The target is the bacterial tRNA threonylcarbamoyladenosine biosynthesis protein TsaE.

Target sequence: MLAFIQTWRELKINKKSIKGTIEETQNLAYEISNNISGGHLILLNGEMGSGKTQFVKFLCENLDVMNIVSSPSFLILNKYQTRKKFDIFHFDFYRLQDTRDLVEIGFFEILESNDALVIIEWADMFRELFLNKKNIIDIYFNFIKDNINLREITVTR

Starting binder, a 64-residue minibinder: MIFYFKGYDQELLERTEDGNTVTEIYEYIDPETGDTIIKTIITTIDPDGRETIIIRIEHIPANQ

Here is the predicted structure of the unmutated complex.
């Protein structure tokens, strides 16, 4: 492992690559936030640090959320209030070991609510939960293995 | 169908269509570094109306 050989050159390269992706993540989040409502489901997948939580922060910013937005990976769920006719339920499946824990927090009731915008980080951990769901916006934040200057975001809706 | 992000002054370098897929290549300059940023947007709409958008961002260093 060469973690301590990470030079300022590598950090500088990572900063450049991330900046363009952050700007496009913001543009994407704003476009999506202008066209969604309660009843929509946003699935976010990608490696740690790839842009998932940053996307949620930008989306909530455009929806005038006043709460501090952070990944709920230890808590599984954060709820944010908006001035719109819906609330935002922000889940992170990274540490979820058993989908039965979702029953206890009311996840399935929230998922079916027309008053809820549901956002799930690491959704592929339990993709089968969404097989018959509609109004899904499916987003992947990808690093390109052989090109550190290249980032990719894929959106399907 | 054209996916459009508002924001920076971006120059459309190329737009191509191949069946149900549109590819657009935009260019802009990072004002802090002078690096060229190439943004490629690939939009596919299948017959049932499902939209897939791929956004690729590449940095080309100014001293290249």
């Amino acid at each position: 492992m060469l973690a301590f050989i990470q030079t300022w050159r590598e950090l500088k390269i990572n900063k450049k690559s991330i900046k363009g992706t952050i700007e496009e993540t913001q543009n994407l989040a704003y476009e999506i936030s202008n066209n969604i409502s309660g009843g929509h489901l946003i699935l976010l997948n990608g490696e740690m640090g790839s842009g998932k939580t940053q996307f949620v922060k930008f989306l909530c910013e455009n929806l005038d959320v006043m709460n501090i937005v952070s990944s709920p990976s230890f808590l599984i769920l954060n709820k944010y209030q908006t001035r719109k006719k819906f609330d935002i339920f922000h889940f992170d499946f990274y540490r979820l070991q058993d989908t039965r824990d979702l029953v206890e927090i009311g996840f399935f009731e929230i998922l079916e609510s027309n008053d809820a915008l549901v956002i799930i980080e690491w959704a592929d951990m339990f993709r089968e939960l969404f097989l018959n769901k509609k109004n899904i916006i499916d987003i992947y934040f990808n690093f390109i293995k052989d090109n550190i200057n290249l980032r990719e975001i894929t959106v399907t809706r | 169908m054209i996916f459009y992000f508002k924001g920076y002054d971006q120059e459309l370098l190329e737009r191509t269509e191949d069946g149900n897929t549109v590819t657009e290549i935009y260019e802009y300059i990072d004002p802090e570094t002078g690096d060229t940023i190439i943004k490629t947007i690939i939009t596919t709409i299948d017959p049932d109306g499902r939209e897939t958008i791929i956004i690729r961002i590449e940095h080309i260093p100014a001293n290249q």

All structures and outcomes here are computed predictions, with no experimental confirmation.

## Trial 1: I53Y

The I53Y variant is predicted to bind far less avidly than the baseline, which for now is the starting design. Binder I53 sits in strand 4 and makes a backbone hydrogen bond with target V155, part of a pairing between binder and target strands. Tyrosine has the same backbone groups, so its bulkier side chain is the probable difficulty. The variant has no reliable pose in which to check this, and I53 stays.

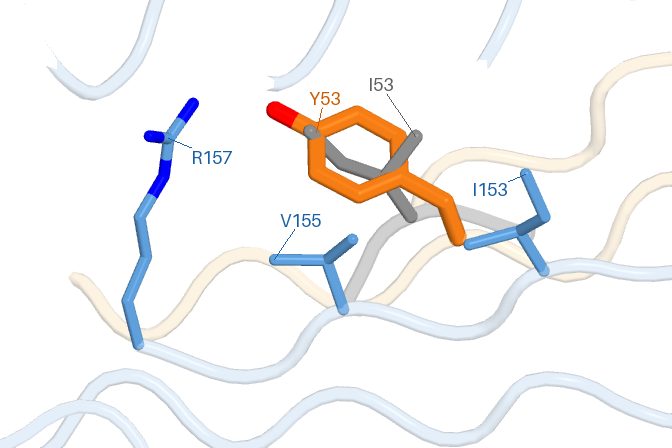
I53Y laid onto the earlier pose near target I153, V155 and R157, with the old side chain gray, the new one orange and target residues blue. Throughout, dashed lines are the polar contacts of just the one model drawn; the text counts only contacts that most of the models share.

## Trial 2: E51A

In the modelled complex, E51A is an affinity-reducing change. Binder E51, also in strand 4, holds target R157 through both a backbone hydrogen bond and a salt bridge. Alanine keeps the backbone bond but is short and uncharged, so the salt bridge goes. This suggests that a side chain able to reach R157 adds something to the strand pairing. The baseline keeps E51.

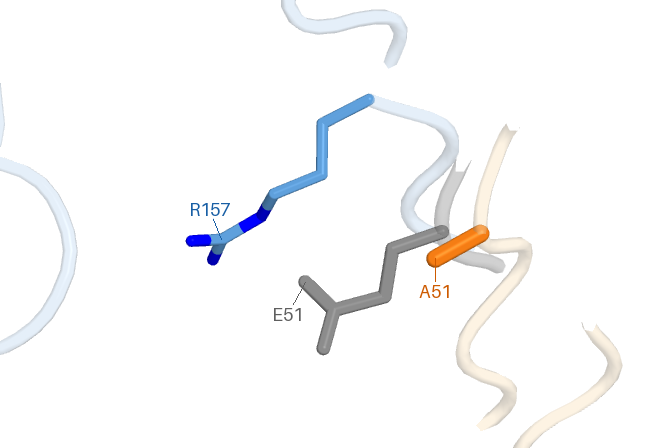
E51A beside target R157.

## Trial 3: Y8W+I55V

Y8W+I55V gives a much worse binder in the prediction. In the baseline, the binder's loop residue Y8 rests against target E23 and hydrogen bonds to it, while I55 in strand 4 contacts target E24 and pairs with the backbone of I153. Tryptophan lacks tyrosine's hydroxyl, and valine is a carbon shorter than isoleucine. Either could matter, but no dependable pose emerges and the two effects cannot be separated. Both changes are dropped.

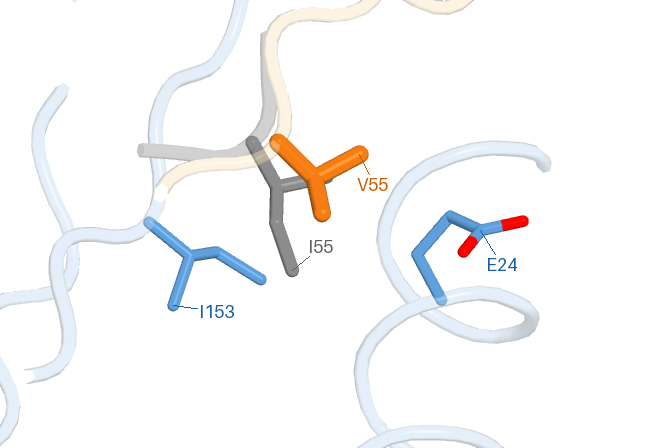
I55V laid onto the earlier pose near target E24 and I153.

## Trial 4: R56A

What R56A does is reduce predicted binding. From strand 4, binder R56 lies against target L150 and forms a salt bridge with E152. Arginine suits this spot because it offers a long stem for the leucine and a positive tip for the glutamate. Alanine offers neither, which plausibly explains the loss, although the variant's pose is too uncertain to inspect. R56 stays.

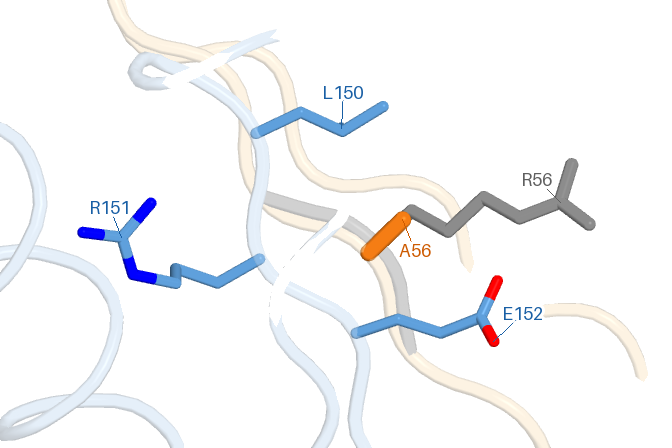
R56A laid onto the earlier pose near target L150, R151 and E152.

## Trial 5: K39Y+E51L

With K39Y+E51L, the binder is expected to rank alongside the baseline. Binder position 39, in strand 3, loses its salt bridge with target E24 but still touches it. Position 51 likewise trades its salt bridge with target R157 for packing and keeps its backbone bond. The pose shifts.

Two salt bridges thus go at no apparent net cost. Leucine may supply the contact with R157 that alanine could not, or Y39 may offset a loss at 51. Neither change is carried forward.

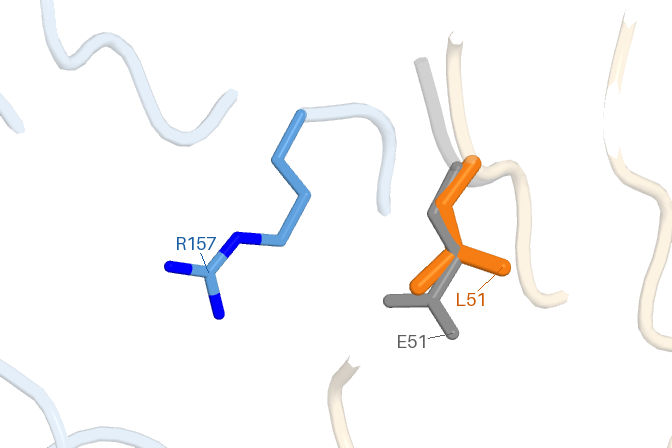
E51L beside target R157.

## Trial 6: Q10M+K39V

Q10M+K39V raises this binder's predicted affinity. The binder's loop position 10 only grazes target E24, before and after. V39 gives up lysine's salt bridge with E24 but stays in contact. Elsewhere, binder I55 gains packing against target L28, and binder T52 loses its hydrogen bond to target T156.

Valine favors strands, and its compact shape may let the binder's sheet settle against the target helix. That is an inference, since neither change is tested alone. Both enter the baseline.

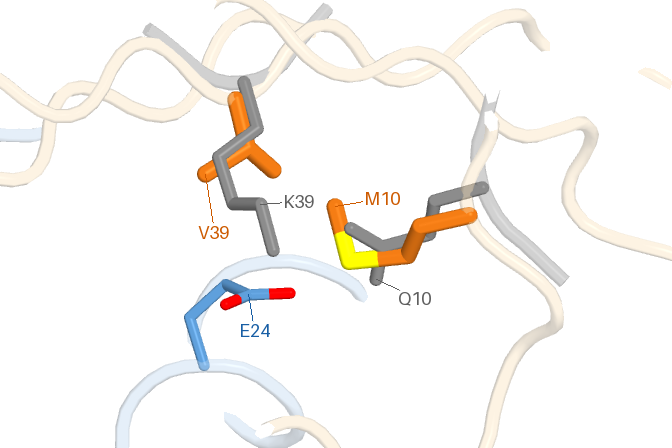
K39V and Q10M near target E24.

## Trial 7: I54T+H59F

The I54T+H59F variant is expected to bind far less avidly than the baseline. In binder strand 4, T54 keeps isoleucine's contact with target E152 and adds a hydrogen bond to T154. Further along, H59 hydrogen bonds to the backbone of target K16 and S17. Phenylalanine cannot do this, and instead lies against target I13, K16 and N149, keeping the backbone bond to N149.

Removing a polar partner from the target's loop is a plausible cause, though threonine could also contribute. Both changes are discarded.

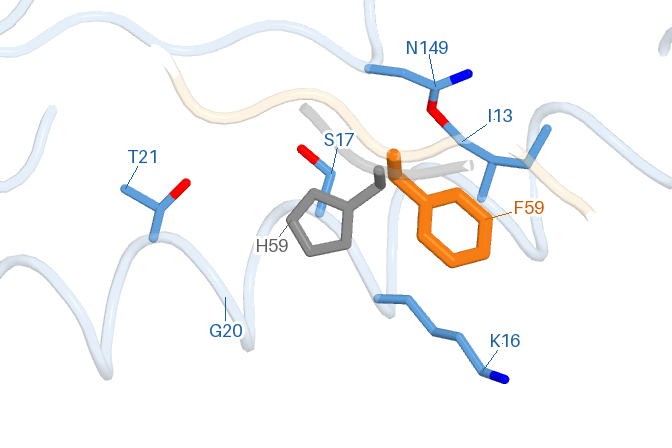
H59F among target I13, K16, S17, G20, T21 and N149.

## Trial 8: D30Q

For the modelled complex, D30Q lowers affinity. Binder D30, in strand 2, sits against target K19 and forms a salt bridge with it in the starting design. The longer, neutral glutamine only brushes K19 and G20. The pose shifts, and binder Y8 and E32 also lose their polar links to K19. A negative charge beside this lysine appears useful, and D30 stays.

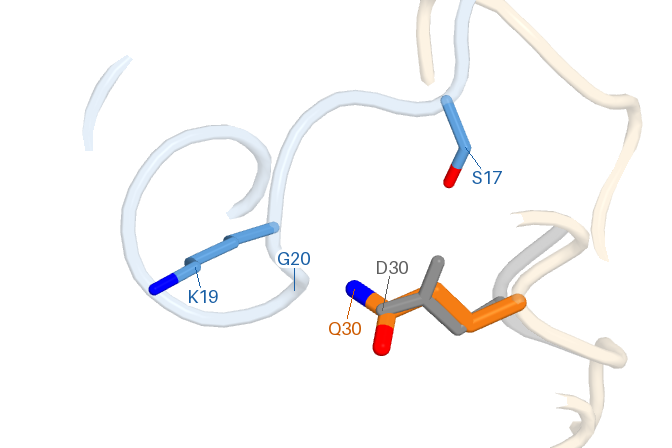
D30Q near target S17, K19 and G20, with the old binder laid onto the new pose.

## Trial 9: M10F

M10F makes for a worse binder, by prediction. Methionine in this binder loop makes only glancing contact with target E24, and phenylalanine makes no lasting contact at all. The pose moves, the links from binder Y8 and E32 to target K19 disappear, and binder H59 no longer packs against target S17. So little direct contact hardly explains the result, and the rigid ring may instead disturb the loop. M10 stays.

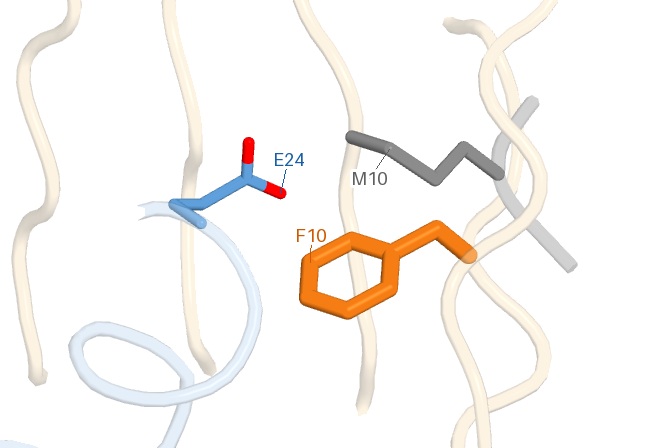
M10F near target E24.

## Trial 10: I57S

The computed effect of I57S is to reduce binding sharply. Binder I57 pairs with the backbone of target R151 while its side chain reaches from strand 4 to G20 and E24 on the target helix. Glycine has no side chain, leaving room that a large nonpolar group can fill. Small, polar serine keeps the backbone bond and the E24 contact but loses G20, and the pose shifts. The lost filling probably matters, and I57 is retained.

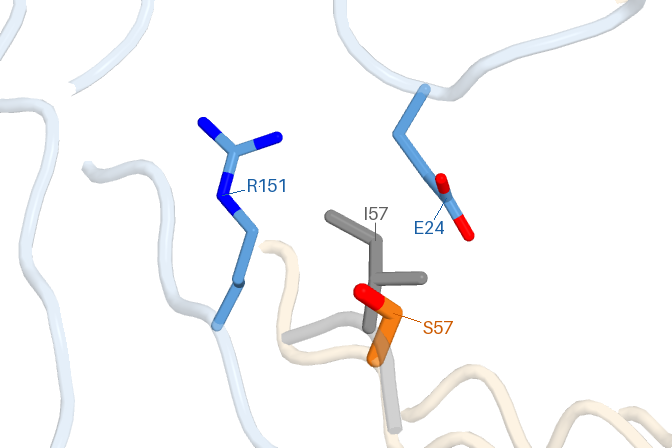
I57S near target E24 and R151, with the old binder laid onto the new pose.

## Trial 11: Y4L

With Y4L, the binder is predicted to rank level with the baseline. This binder loop position skims target N27 and E31 as tyrosine, and E24 and N27 as leucine, so little seems to be at stake. The links from binder Y8 and E32 to target K19 vanish here too, this time with no evident penalty. Their loss is therefore a weak explanation for other outcomes. The baseline keeps Y4.

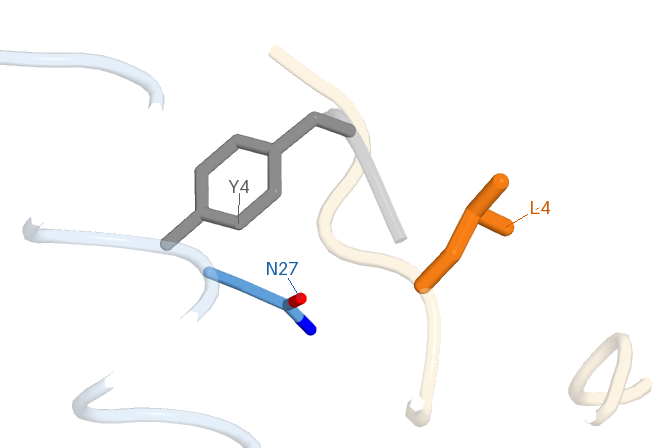
Y4L near target N27, with the old binder laid onto the new pose.

## Trial 12: Y28H+I55V

Here is what Y28H+I55V is expected to do: it lowers affinity greatly. Binder Y28, in strand 2, lightly touches target G20, E23 and E24, whereas histidine makes no persistent contact. V55 keeps the backbone bond with target I153 but loses isoleucine's nonpolar packing against L28.

Both variants containing I55V fare very poorly, which casts suspicion on the shorter side chain. Each carries a second change, however, so the case remains open. Neither change is kept.

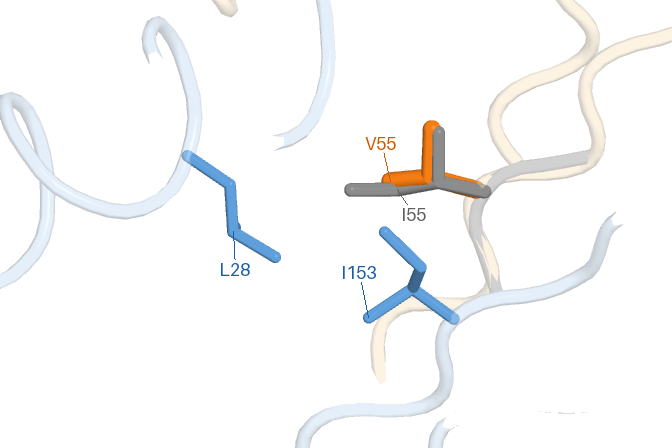
I55V near target L28 and I153.

## Trial 13: I53Y

The I53Y variant, now built on the Q10M+K39V baseline, is predicted to bind less avidly than that baseline. This time there is a pose to read. Binder Y53 preserves the backbone bond with target V155 and adds packing against V155 and R157. Those extra contacts do not explain the decline, a reminder that touching more of the target need not mean fitting it better. Isoleucine is preferred in both backgrounds and stays.

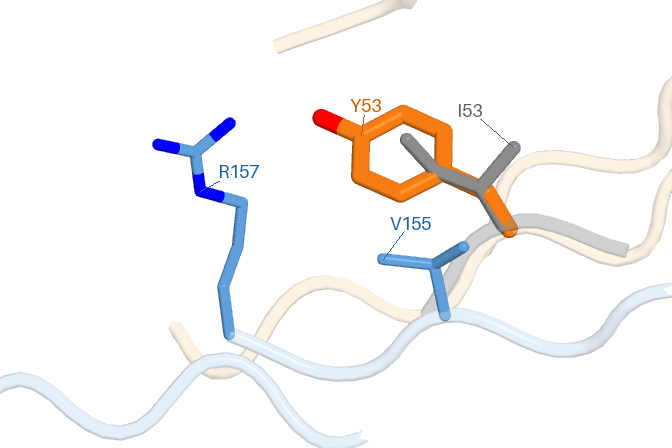
I53Y beside target V155 and R157.

## Trial 14: F5Y

In the computed complex, F5Y is an affinity-neutral change. The binder's loop residue F5 leans on target N27. With a hydroxyl added, the ring has no regular target contact, and binder I55 also loses its packing against target L28. Neither contact seems essential, which cautions against blaming the previous I55V results on L28 alone. F5 remains.

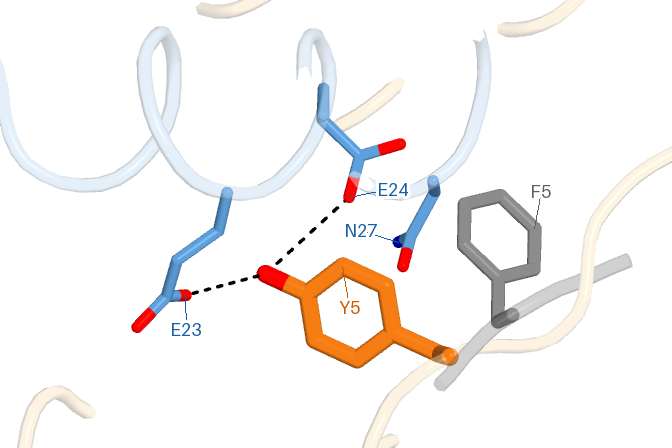
F5Y near target E23, E24 and N27.

## Trial 15: Y28F+V39G

Y28F+V39G yields a weaker predicted binder. Binder F28 loses tyrosine's faint contacts with the target helix, and G39 has no side chain to meet target E24. The pose shifts, and binder I55 comes away from target L28. Glycine also tends to destabilize strands, so it may weaken the binder's sheet, but the missing hydroxyl at 28 could share responsibility. Both changes are dropped.

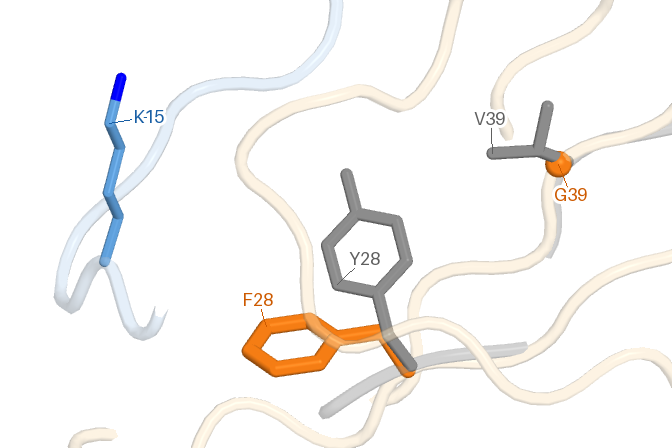
Y28F and V39G with target K15, the old binder laid onto the new pose.

## Trial 16: H59D

What H59D does in the prediction is boost binding. At this end of binder strand 4, histidine hydrogen bonds to the backbone of target K16 and S17. Aspartate bonds to the backbone of G20 instead, while keeping contact with S17 and the backbone pairing with N149.

Target G20 lies in the first turn of a helix, where backbone NH groups lack their usual partners. A short, negative side chain is well suited to capping them, which may explain the gain and is something phenylalanine cannot do. H59D joins the baseline.

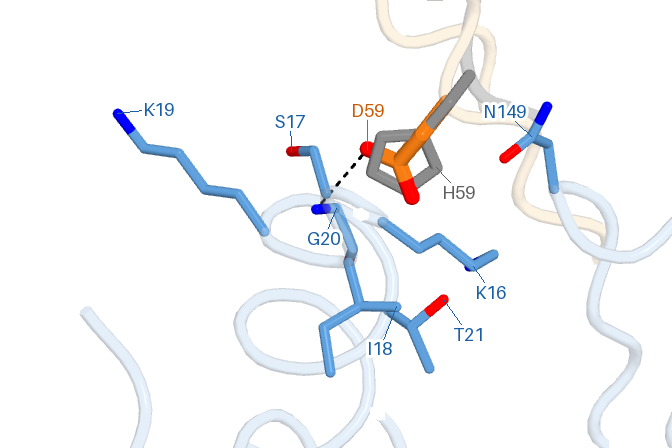
H59D among target K16, S17, I18, K19, G20, T21 and N149.

## Trial 17: I57A

With I57A, the binder is predicted to rank far below the baseline. Binder I57 now contacts target G20, T21, E24 and I153, spanning helix and strand. Alanine touches E24 and R151 and keeps its backbone bond, but loses the rest. The pose shifts, taking binder D30, I37 and V39 away from their contacts with the target helix.

Since both polar serine and nonpolar alanine fare so poorly, lost bulk is the likeliest common cause. I57 stays.

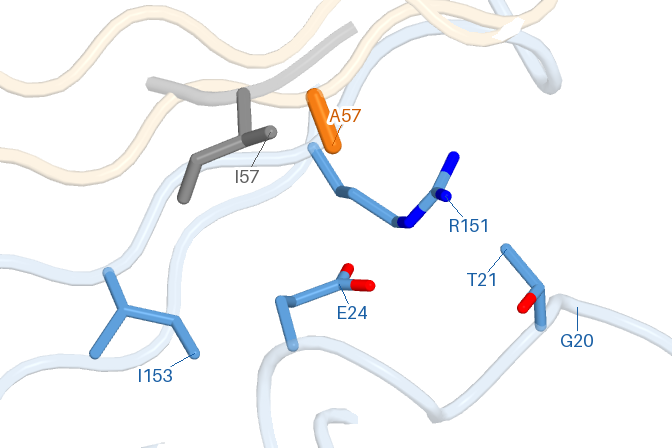
I57A among target G20, T21, E24, R151 and I153.

## Trial 18: K6R

K6R keeps this binder's predicted affinity about unchanged. Lysine in this binder loop grazes target E23 and N27, and arginine, with the same charge, grazes only N27. Hydrogen bonds appear from binder Y28 to target E24 and from binder D59 to the backbone of target K19, without a clear benefit. The baseline keeps K6.

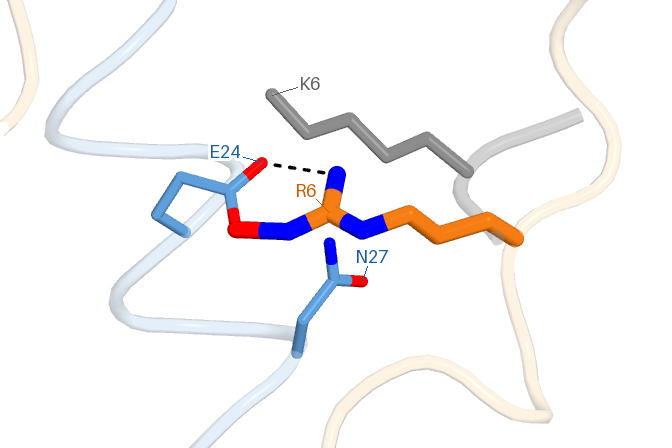
K6R near target E24 and N27, with the old binder laid onto the new pose.

## Trial 19: K6L

The K6L variant is expected to bind about as well as the baseline. Leucine removes both the charge and the marginal contacts with target E23 and N27. With lysine, arginine and leucine all comparable, binder position 6 appears to contribute little to the interface. The change is not carried forward.

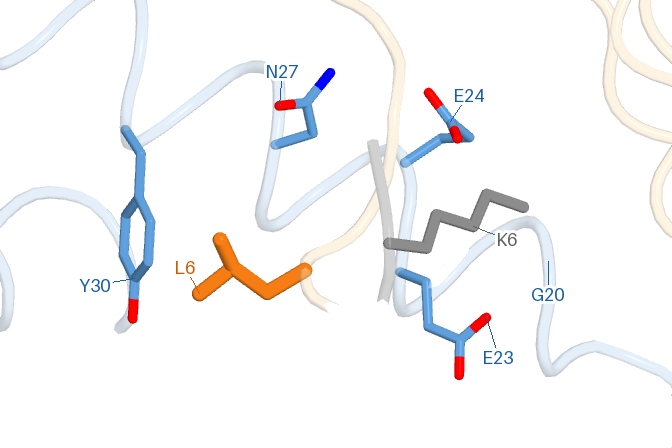
K6L near target G20, E23, E24, N27 and Y30.

## The resulting design

The best design is the starting binder with Q10M+K39V+H59D. It is predicted to bind far better than the start, and its interface is modelled with confidence.

Final sequence: MIFYFKGYDMELLERTEDGNTVTEIYEYIDPETGDTIIVTIITTIDPDGRETIIIRIEDIPANQ

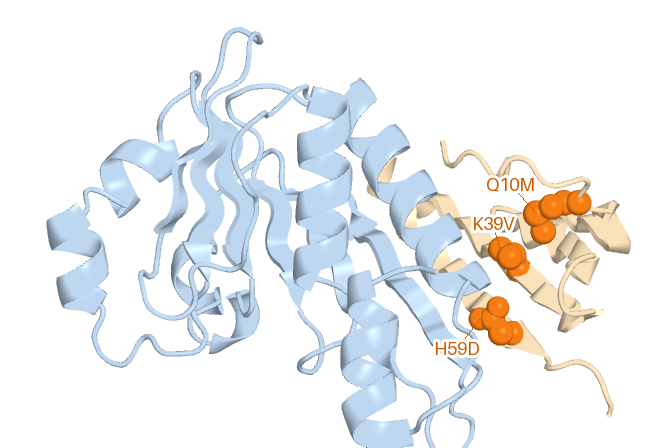
The whole final complex, with the target pale blue, the binder pale orange and side chains that differ from the start as orange spheres.

## What this target wants

The predictions favor a binder strand that pairs with the target's edge strand, with binder positions 51, 53, 55, 57 and 59 bonding to the backbone of target R157, V155, I153, R151 and N149. Pairing alone seems insufficient, since several poorer variants preserve it.

The clearest side-chain preferences are a bulky nonpolar isoleucine at binder 57, between the target's helix and strand, and aspartate at 59, at the start of that helix. The predictions also favor binder R56 opposite target E152, binder D30 beside target K19, and a side chain at 51 long enough to reach target R157. Isoleucine is favored over tyrosine at 53 and, less certainly, over valine at 55. Binder V39 against target E24 is favored together with M10, so a salt bridge there appears unnecessary.

The changes to avoid, on these predictions, are small residues at binder 51, 56 and 57, glutamine at 30, tyrosine at 53 and phenylalanine at 10. Glycine at 39, phenylalanine at 59 and replacements for Y28 are suspect, though seen only in paired changes. Binder loop positions 4, 5 and 6 tolerate the substitutions tried but gain nothing from them.